Client: The target is Receptor-like protein kinase 2: MAAGNVYSFGVILLELLTGKPAVTDGMELVKWVLSNPTNQDYILDFNVSRTSEAIRNHMLAILNIALVCVSTSPEARPTMKSVLEMLLNTR
The starting nanobody, numbered sequentially, is: QVQLQESGGGLVQPGGSLRLSCAASGSISSRYRAGWYRQAPGKQREPVAISSGSGITTYAEPVKGRFTISRDNAQNKVYLQMNSLKPEDTAVYYCWLLNTRSGEQSWGQGTQVTVSS

Predicted structure:
Amino acid sequence: MAAGNVYSFGVILLELLTGKPAVTDGMELVKWVLSNPTNQDYILDFNVSRTSEAIRNHMLAILNIALVCVSTSPEARPTMKSVLEMLLNTR
Amino acid sequence: QVQLQESGGGLVQPGGSLRLSCAASGSISSRYRAGWYRQAPGKQREPVAISSGSGITTYAEPVKGRFTISRDNAQNKVYLQMNSLKPEDTAVYYCWLLNTRSGEQSWGQGTQVTVSS
Repeated sequence: MAAGNVYSFGVILLELLTGKPAVTDGMELVKWVLSNPTNQDYILDFNVSRTSEAIRNHMLAILNIALVCVSTSPEARPTMKSVLEMLLNTR
Repeated sequence: QVQLQESGGGLVQPGGSLRLSCAASGSISSRYRAGWYRQAPGKQREPVAISSGSGITTYAEPVKGRFTISRDNAQNKVYLQMNSLKPEDTAVYYCWLLNTRSGEQSWGQGTQVTVSS
């Protein structure tokens, strides 16, 4: 379960990106995000993402990180150190 | 189940370049997030570069500015252009896909990159 903290952090990132509250350890939010086939524009919090293309692209880059954090396969989940380093580089 | 096969690894001197290629056995479309991971000896496999289906990219800090992920959906290929290689880039590099509808992941078998004088 060494990857459990990373998964929980990924759920927090998804809450921030979508503006939607996580429920039940985030399972419903993760499932909803993954079910959107054209996906990234429609899941982002509209009030934030519509303000500029640069902000929207930044949020989409963070979404890349969130989705590896919530991977069903623990082997695909990065360390928390790697997560934080990737977040700093999306600016 | 999409199968992935990497190629393009090898031995290169510091400062050199390599281009990794990943061939997918089936259609990869905008519903797939693609990436490259690497695993150095004795270390955990970690993401290096990730590309969304729409082409938005995220890089690990040590490689930003030197590595570029790209994809060719028509040819079902994912690429990693690696420039200004350093000895610390020595690792097995794995191609990775995430099906964003199912959450299903696919991994290649890996290709060795060795950066040494």
Every structure and binding outcome here is a computational prediction, not a measurement.

Does T100→A reduce the binder's affinity for the target?

Consultant: No, predicted affinity seems steady. In CDR3, T100 only brushes the target's L34 and S35, while alanine rests against its Q40. With no apparent gain, the starting design remains the baseline.

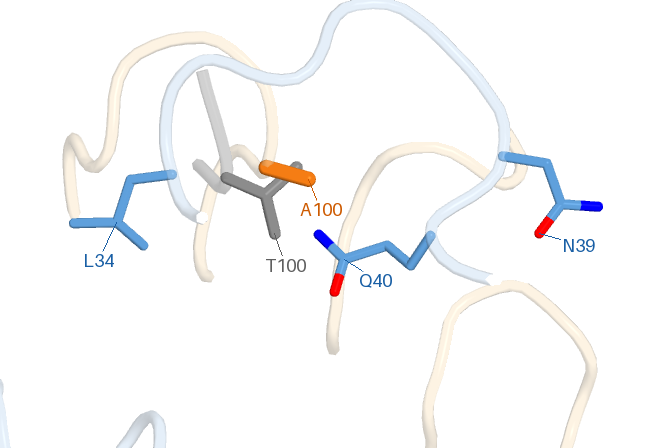
T100→A near target L34 and Q40, with the old side chain gray, the new one orange and target residues blue. Here and below, any dashes link polar atoms that lie close in one sampled model; the text goes by what most predictions agree on, which may be fewer bonds.

Client: Does the R33→V variant bind more tightly than the baseline?

Consultant: No, predicted binding is weaker. R33, in CDR1, hydrogen-bonds to the target's N64 and packs against N64 and L67 on a helix. Valine is short and nonpolar, cannot make that bond, and only grazes target Q40 and L67.

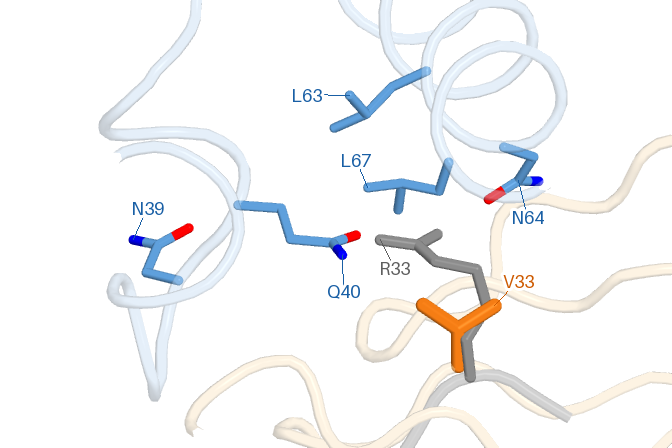
R33→V beside target Q40, N64 and L67.

Client: Consider R33→A. Does it raise, lower or preserve binding?

Consultant: It lowers predicted binding sharply, and no reliable bound arrangement emerges. A methyl group presumably replaces neither arginine's hydrogen bond nor its packing, so R33 stays.

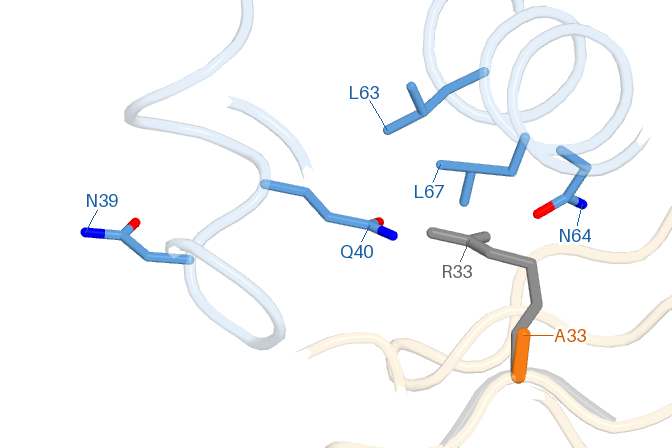
R33→A with target L63, N64 and L67.

Client: Does R33→F/Y59→T reduce affinity?

Consultant: Yes, predicted affinity falls steeply, with no dependable placement on the target. Phenylalanine lacks arginine's hydrogen-bonding group, and CDR2 gives up a tyrosine that lightly touches target M86 and N89. The paired swaps leave each one's share unclear.

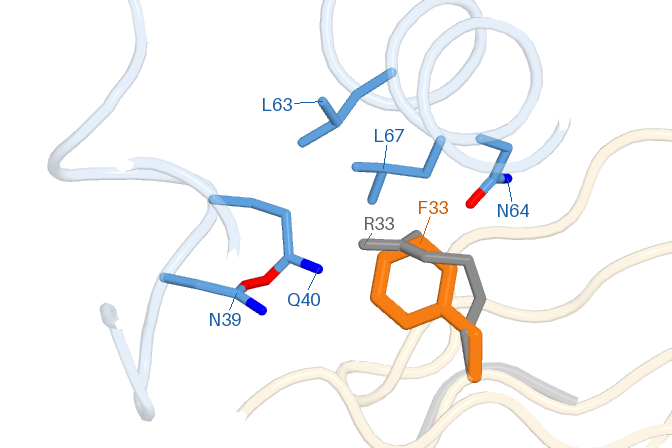
R33→F overlaid on the baseline pose, near target N64 and L67.

Client: Does the R101→P variant bind more tightly?

Consultant: Yes, it is predicted to, and it becomes the baseline. R101, in CDR3, makes a backbone hydrogen bond with target L34 and packs against P37. Proline only skims L34 and S35, although the binder's T100 now packs against L34. The contacts hardly explain the gain; proline may stiffen the loop in a useful shape.

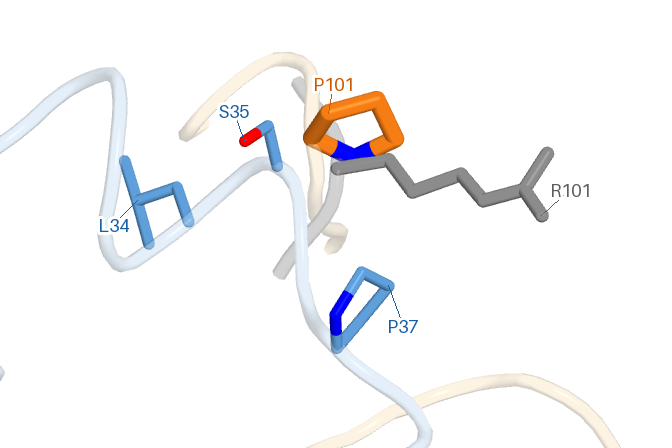
R101→P beside target L34, S35 and P37.

Client: Consider S54→H. What happens to binding?

Consultant: It is preserved in the model. S54, in CDR2, has no lasting contact, and histidine just reaches target T38 and Q40. The binder's P62 also settles against target E85, but without evident benefit, so serine stays.

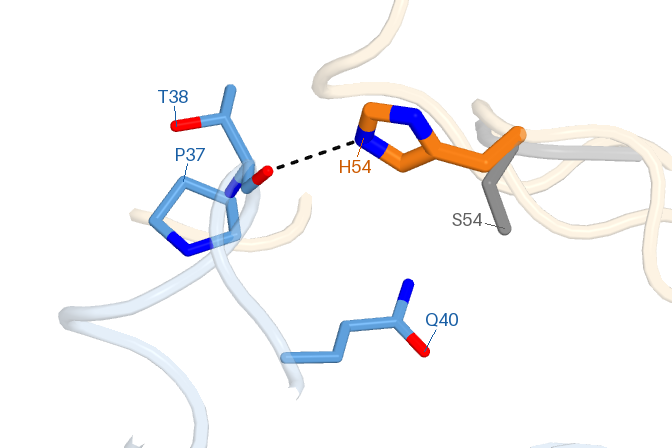
S54→H near target T38 and Q40.

Client: Does R33→N reduce affinity?

Consultant: No, computed affinity seems steady. In this baseline, R33 hydrogen-bonds to target Q40 and N64 and packs against L63 and L67. Asparagine makes only glancing contact with Q40, N64 and L67, but the binder's R45 gains a salt bridge to target E75. That bridge, or asparagine's polarity, may compensate. R33 is retained.

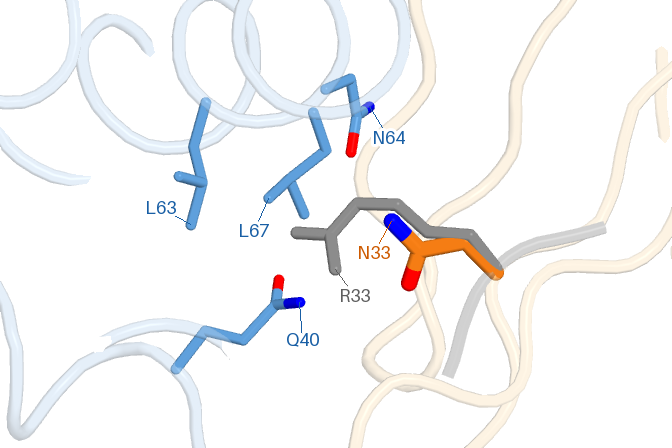
R33→N among target Q40, L63, N64 and L67.

Client: Does R33→G/P101→F bind more tightly than the baseline?

Consultant: No, predicted binding is far weaker, and the complex cannot be modelled confidently. Glycine removes the side chain that reaches target Q40 and N64, while phenylalanine removes proline's constraint on CDR3. Either could contribute.

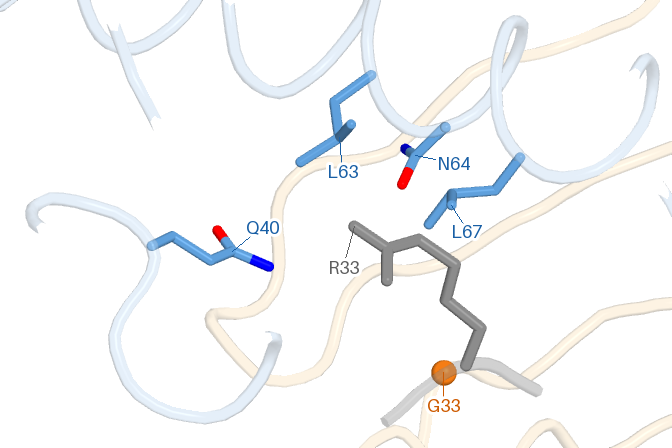
R33→G with target Q40, N64 and L67.

Client: Consider T100→S. Does it raise, lower or preserve binding?

Consultant: It raises predicted binding, so S100 joins P101 in the baseline. Threonine packs against target L34 and P37, serine only against P37. Less packing does not explain an improvement, though dropping the methyl group while keeping the hydroxyl may let the loop sit more comfortably.

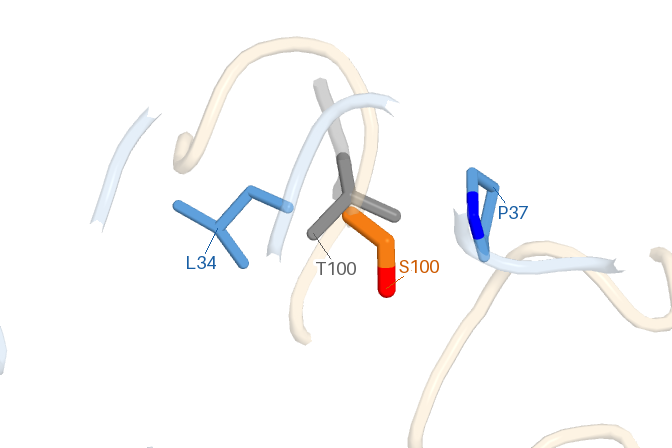
T100→S beside target L34 and P37.

Client: Does I50→R/S52→D reduce affinity?

Consultant: Yes, heavily in the prediction, which finds no convincing pose. In CDR2, I50 packs against target N64 and V68, and S52 lies at the edge of N64. Burying charges against this helix is probably costly, but the two swaps cannot be judged separately.

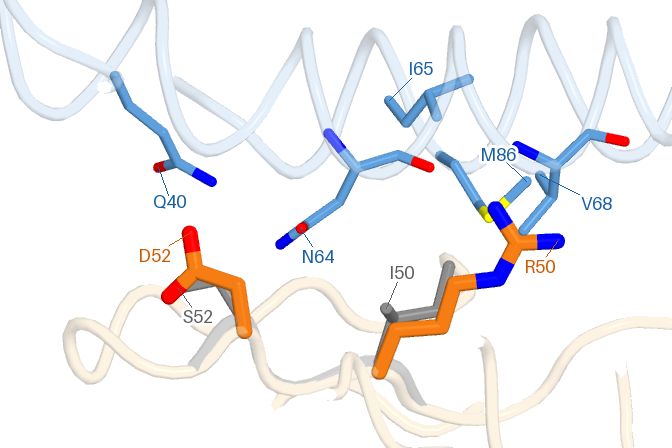
I50→R/S52→D overlaid on the baseline pose, near target N64, V68 and M86.

Client: Does the P101→D variant bind more tightly?

Consultant: No, modelled binding is weaker. Proline grazes target L34, aspartate grazes L34 and P37, and the binder's R31 loses its packing against P37. A more flexible, charged residue seems a poor match for these nonpolar neighbors.

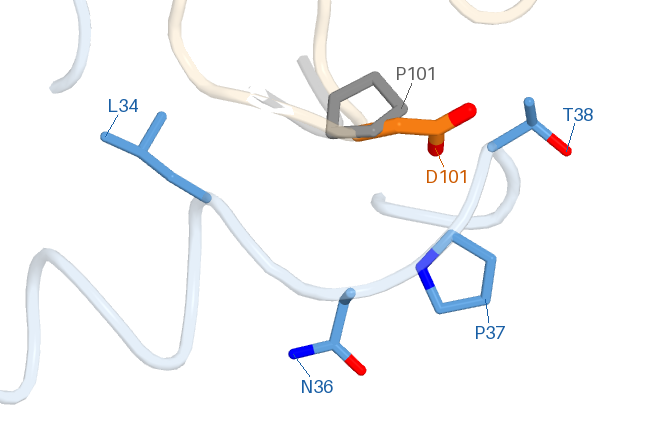
P101→D near target L34 and P37.

Client: Consider I50→L/Q105→E. Which way does binding go?

Consultant: Up, by prediction, and both swaps enter the baseline. Leucine keeps isoleucine's packing against target N64 and V68, and glutamate, in CDR3, keeps glutamine's hydrogen bond to target S71. The binder's S100 gains a hydrogen bond to the backbone of target L34. A better nonpolar fit or a charged acceptor could help, but neither swap can be credited alone.

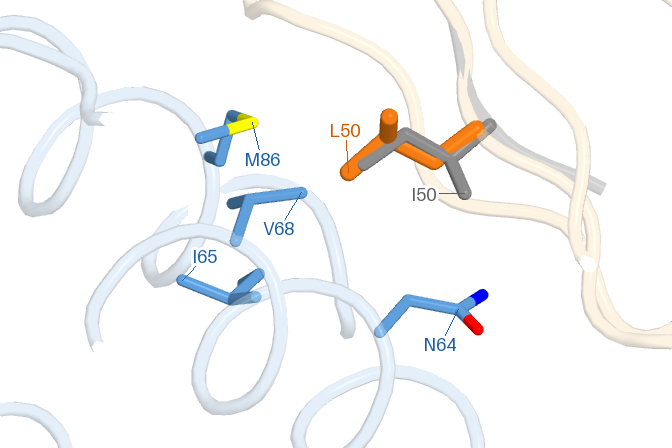
I50→L with target N64, V68 and M86.

Client: Does G103→N reduce affinity?

Consultant: No, predicted affinity holds. Asparagine packs against target L34, which this CDR3 glycine only brushes. The extra contact brings no clear advantage, so G103 stays.

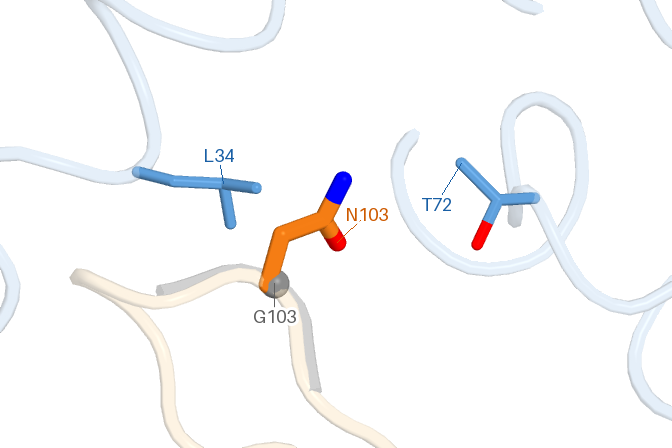
G103→N near target L34 and T72.

Client: Does the P101→L variant bind more tightly?

Consultant: No, it is expected to bind more weakly. Both residues pack against target P37, but with leucine the binder's S100 loses its bond to the L34 backbone. This suggests that proline supplies loop shape as well as a nonpolar surface.

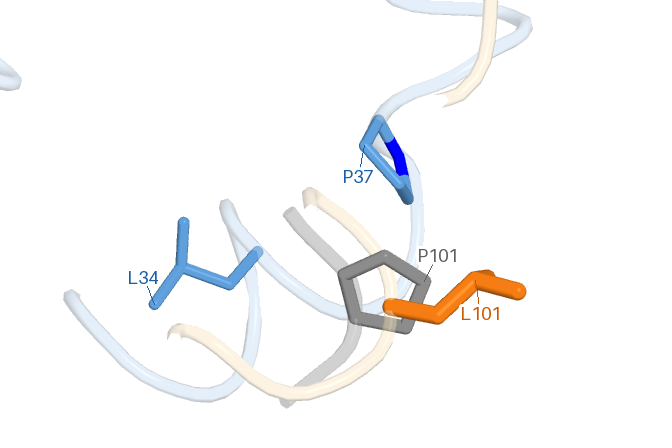
P101→L beside target L34 and P37.

Client: Consider S52→Y. Does it raise, lower or preserve binding?

Consultant: It lowers predicted binding greatly, leaving no trustworthy pose. Serine only just meets target N64, and there is probably too little room beside that helix for an aromatic ring.

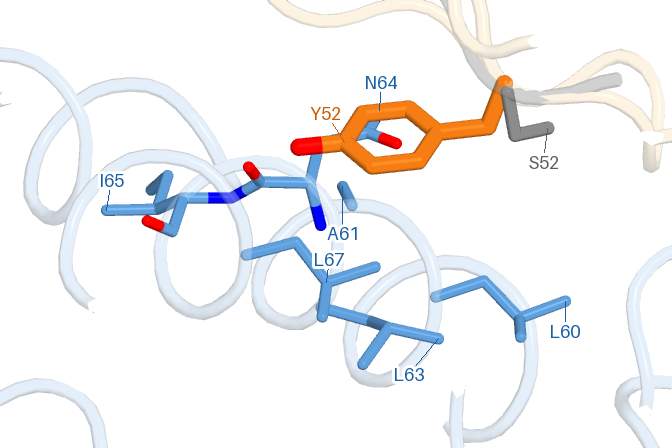
S52→Y overlaid on the baseline pose, near target L60, N64 and L67.

Client: Does R33→F on its own reduce affinity?

Consultant: Yes, computed affinity decreases. The ring packs against target Q40 and L67, but arginine's hydrogen bond to N64 disappears, as does the bond from the binder's E61 to target N89. Nonpolar bulk apparently cannot replace a polar group here.

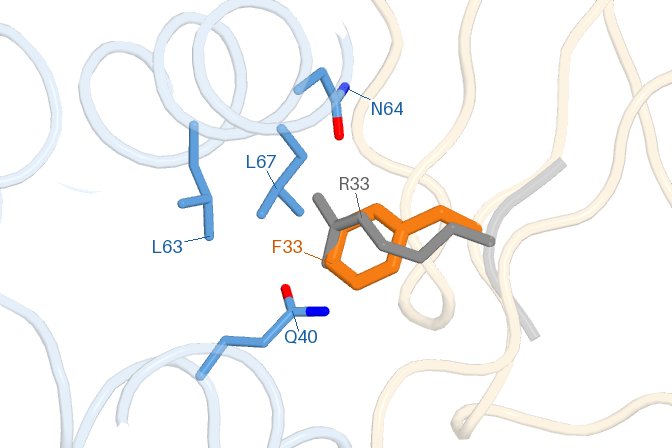
R33→F among target Q40, N64 and L67.

Client: Does I56→L/Y59→I bind more tightly than the baseline?

Consultant: No, predicted binding is essentially unchanged. In CDR2, leucine keeps the packing against target L60 and A61 and adds N57. The backbone bonds from position 56 to target N64 and from 59 to target N89 survive, as neither requires a particular side chain. The binder's L50 gains contact with target M86, and its E61 and P62 with E85, but its K64 loses a bond to N89. These changes may cancel, and neither swap is kept.

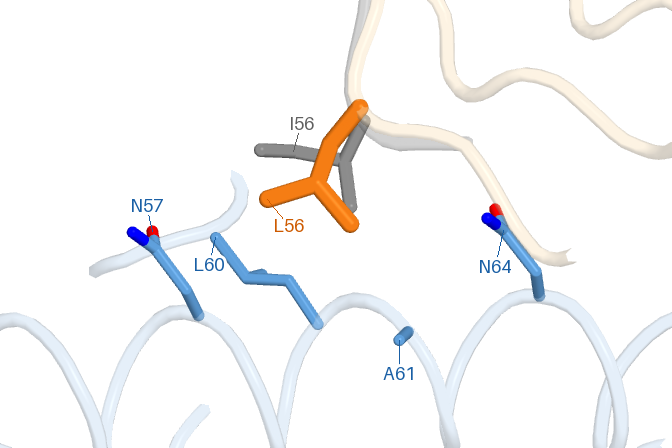
I56→L beside target N57, L60 and A61.

Client: Consider T57→S/P101→T. What does it do to binding?

Consultant: It lowers it in the model. Either residue at CDR2 position 57 only skims target A61 and N64. Threonine at 101 loosens the contact with target P37, and the binder's S100 loses its bond to L34, although its S52 gains a backbone bond to N64. This resembles the other proline replacements, but T57→S may contribute too.

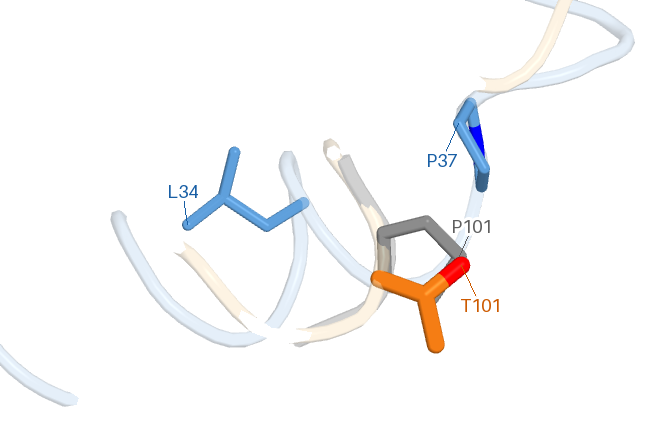
P101→T near target L34 and P37.

Client: Does S52→T reduce affinity?

Consultant: Yes, predicted affinity drops. Threonine grazes target L60 as well as N64, so the contacts reveal little. Together with the tyrosine result, it suggests a tight space where even an added methyl group is costly.

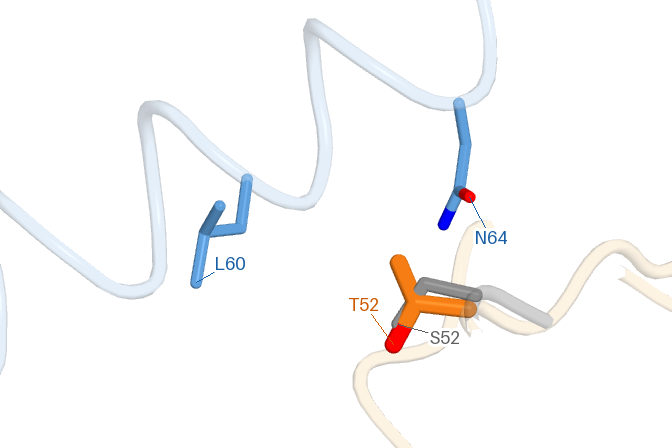
S52→T beside target L60 and N64.

Client: Which design is best overall?

Consultant: The one carrying I50→L/T100→S/R101→P/Q105→E. It is predicted to bind far better than the starting design, with a confidently modelled interface.

Its sequence is: QVQLQESGGGLVQPGGSLRLSCAASGSISSRYRAGWYRQAPGKQREPVALSSGSGITTYAEPVKGRFTISRDNAQNKVYLQMNSLKPEDTAVYYCWLLNSPSGEESWGQGTQVTVSS

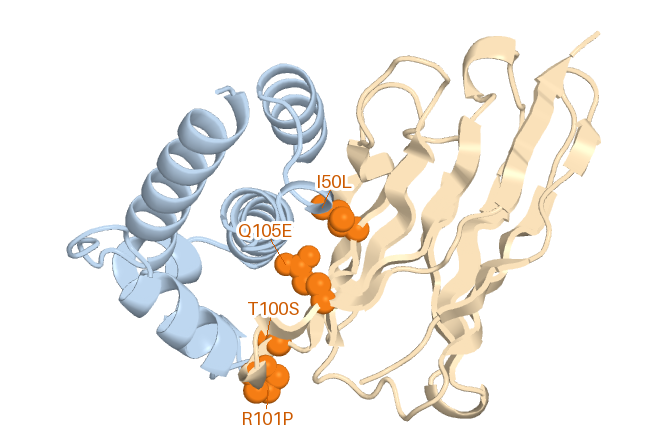
The whole final complex, with the target pale blue, the binder pale orange and the changed side chains as orange spheres.

Client: What does this target want from a binder?

Consultant: The predictions favor hydrogen bonds to its N64, surrounded by nonpolar packing along that helix. The binder's R33, T58 and the backbone of I56 supply the bonds. Aliphatic side chains at 50 and 56, along with W96, cover target V68, L60 and A61. Position 33 favors a polar side chain, with arginine retained and asparagine tolerated, while 52 favors a small serine.

In CDR3, the models favor S100 bonding to the target's L34 backbone, a rigid P101 against its P37, and a hydrogen-bonding side chain at 105 for its S71. The framework contributes too, although no swap probes it: Y37 and W107 meet target A76, E46 bonds to T79 and S82, P47 packs against P78 and M86, and E61 and K64 engage N89.

The predictions argue against glycine or nonpolar residues at 33, extra bulk at 52, introducing charges at 50 and 52 together, and replacing the proline at 101.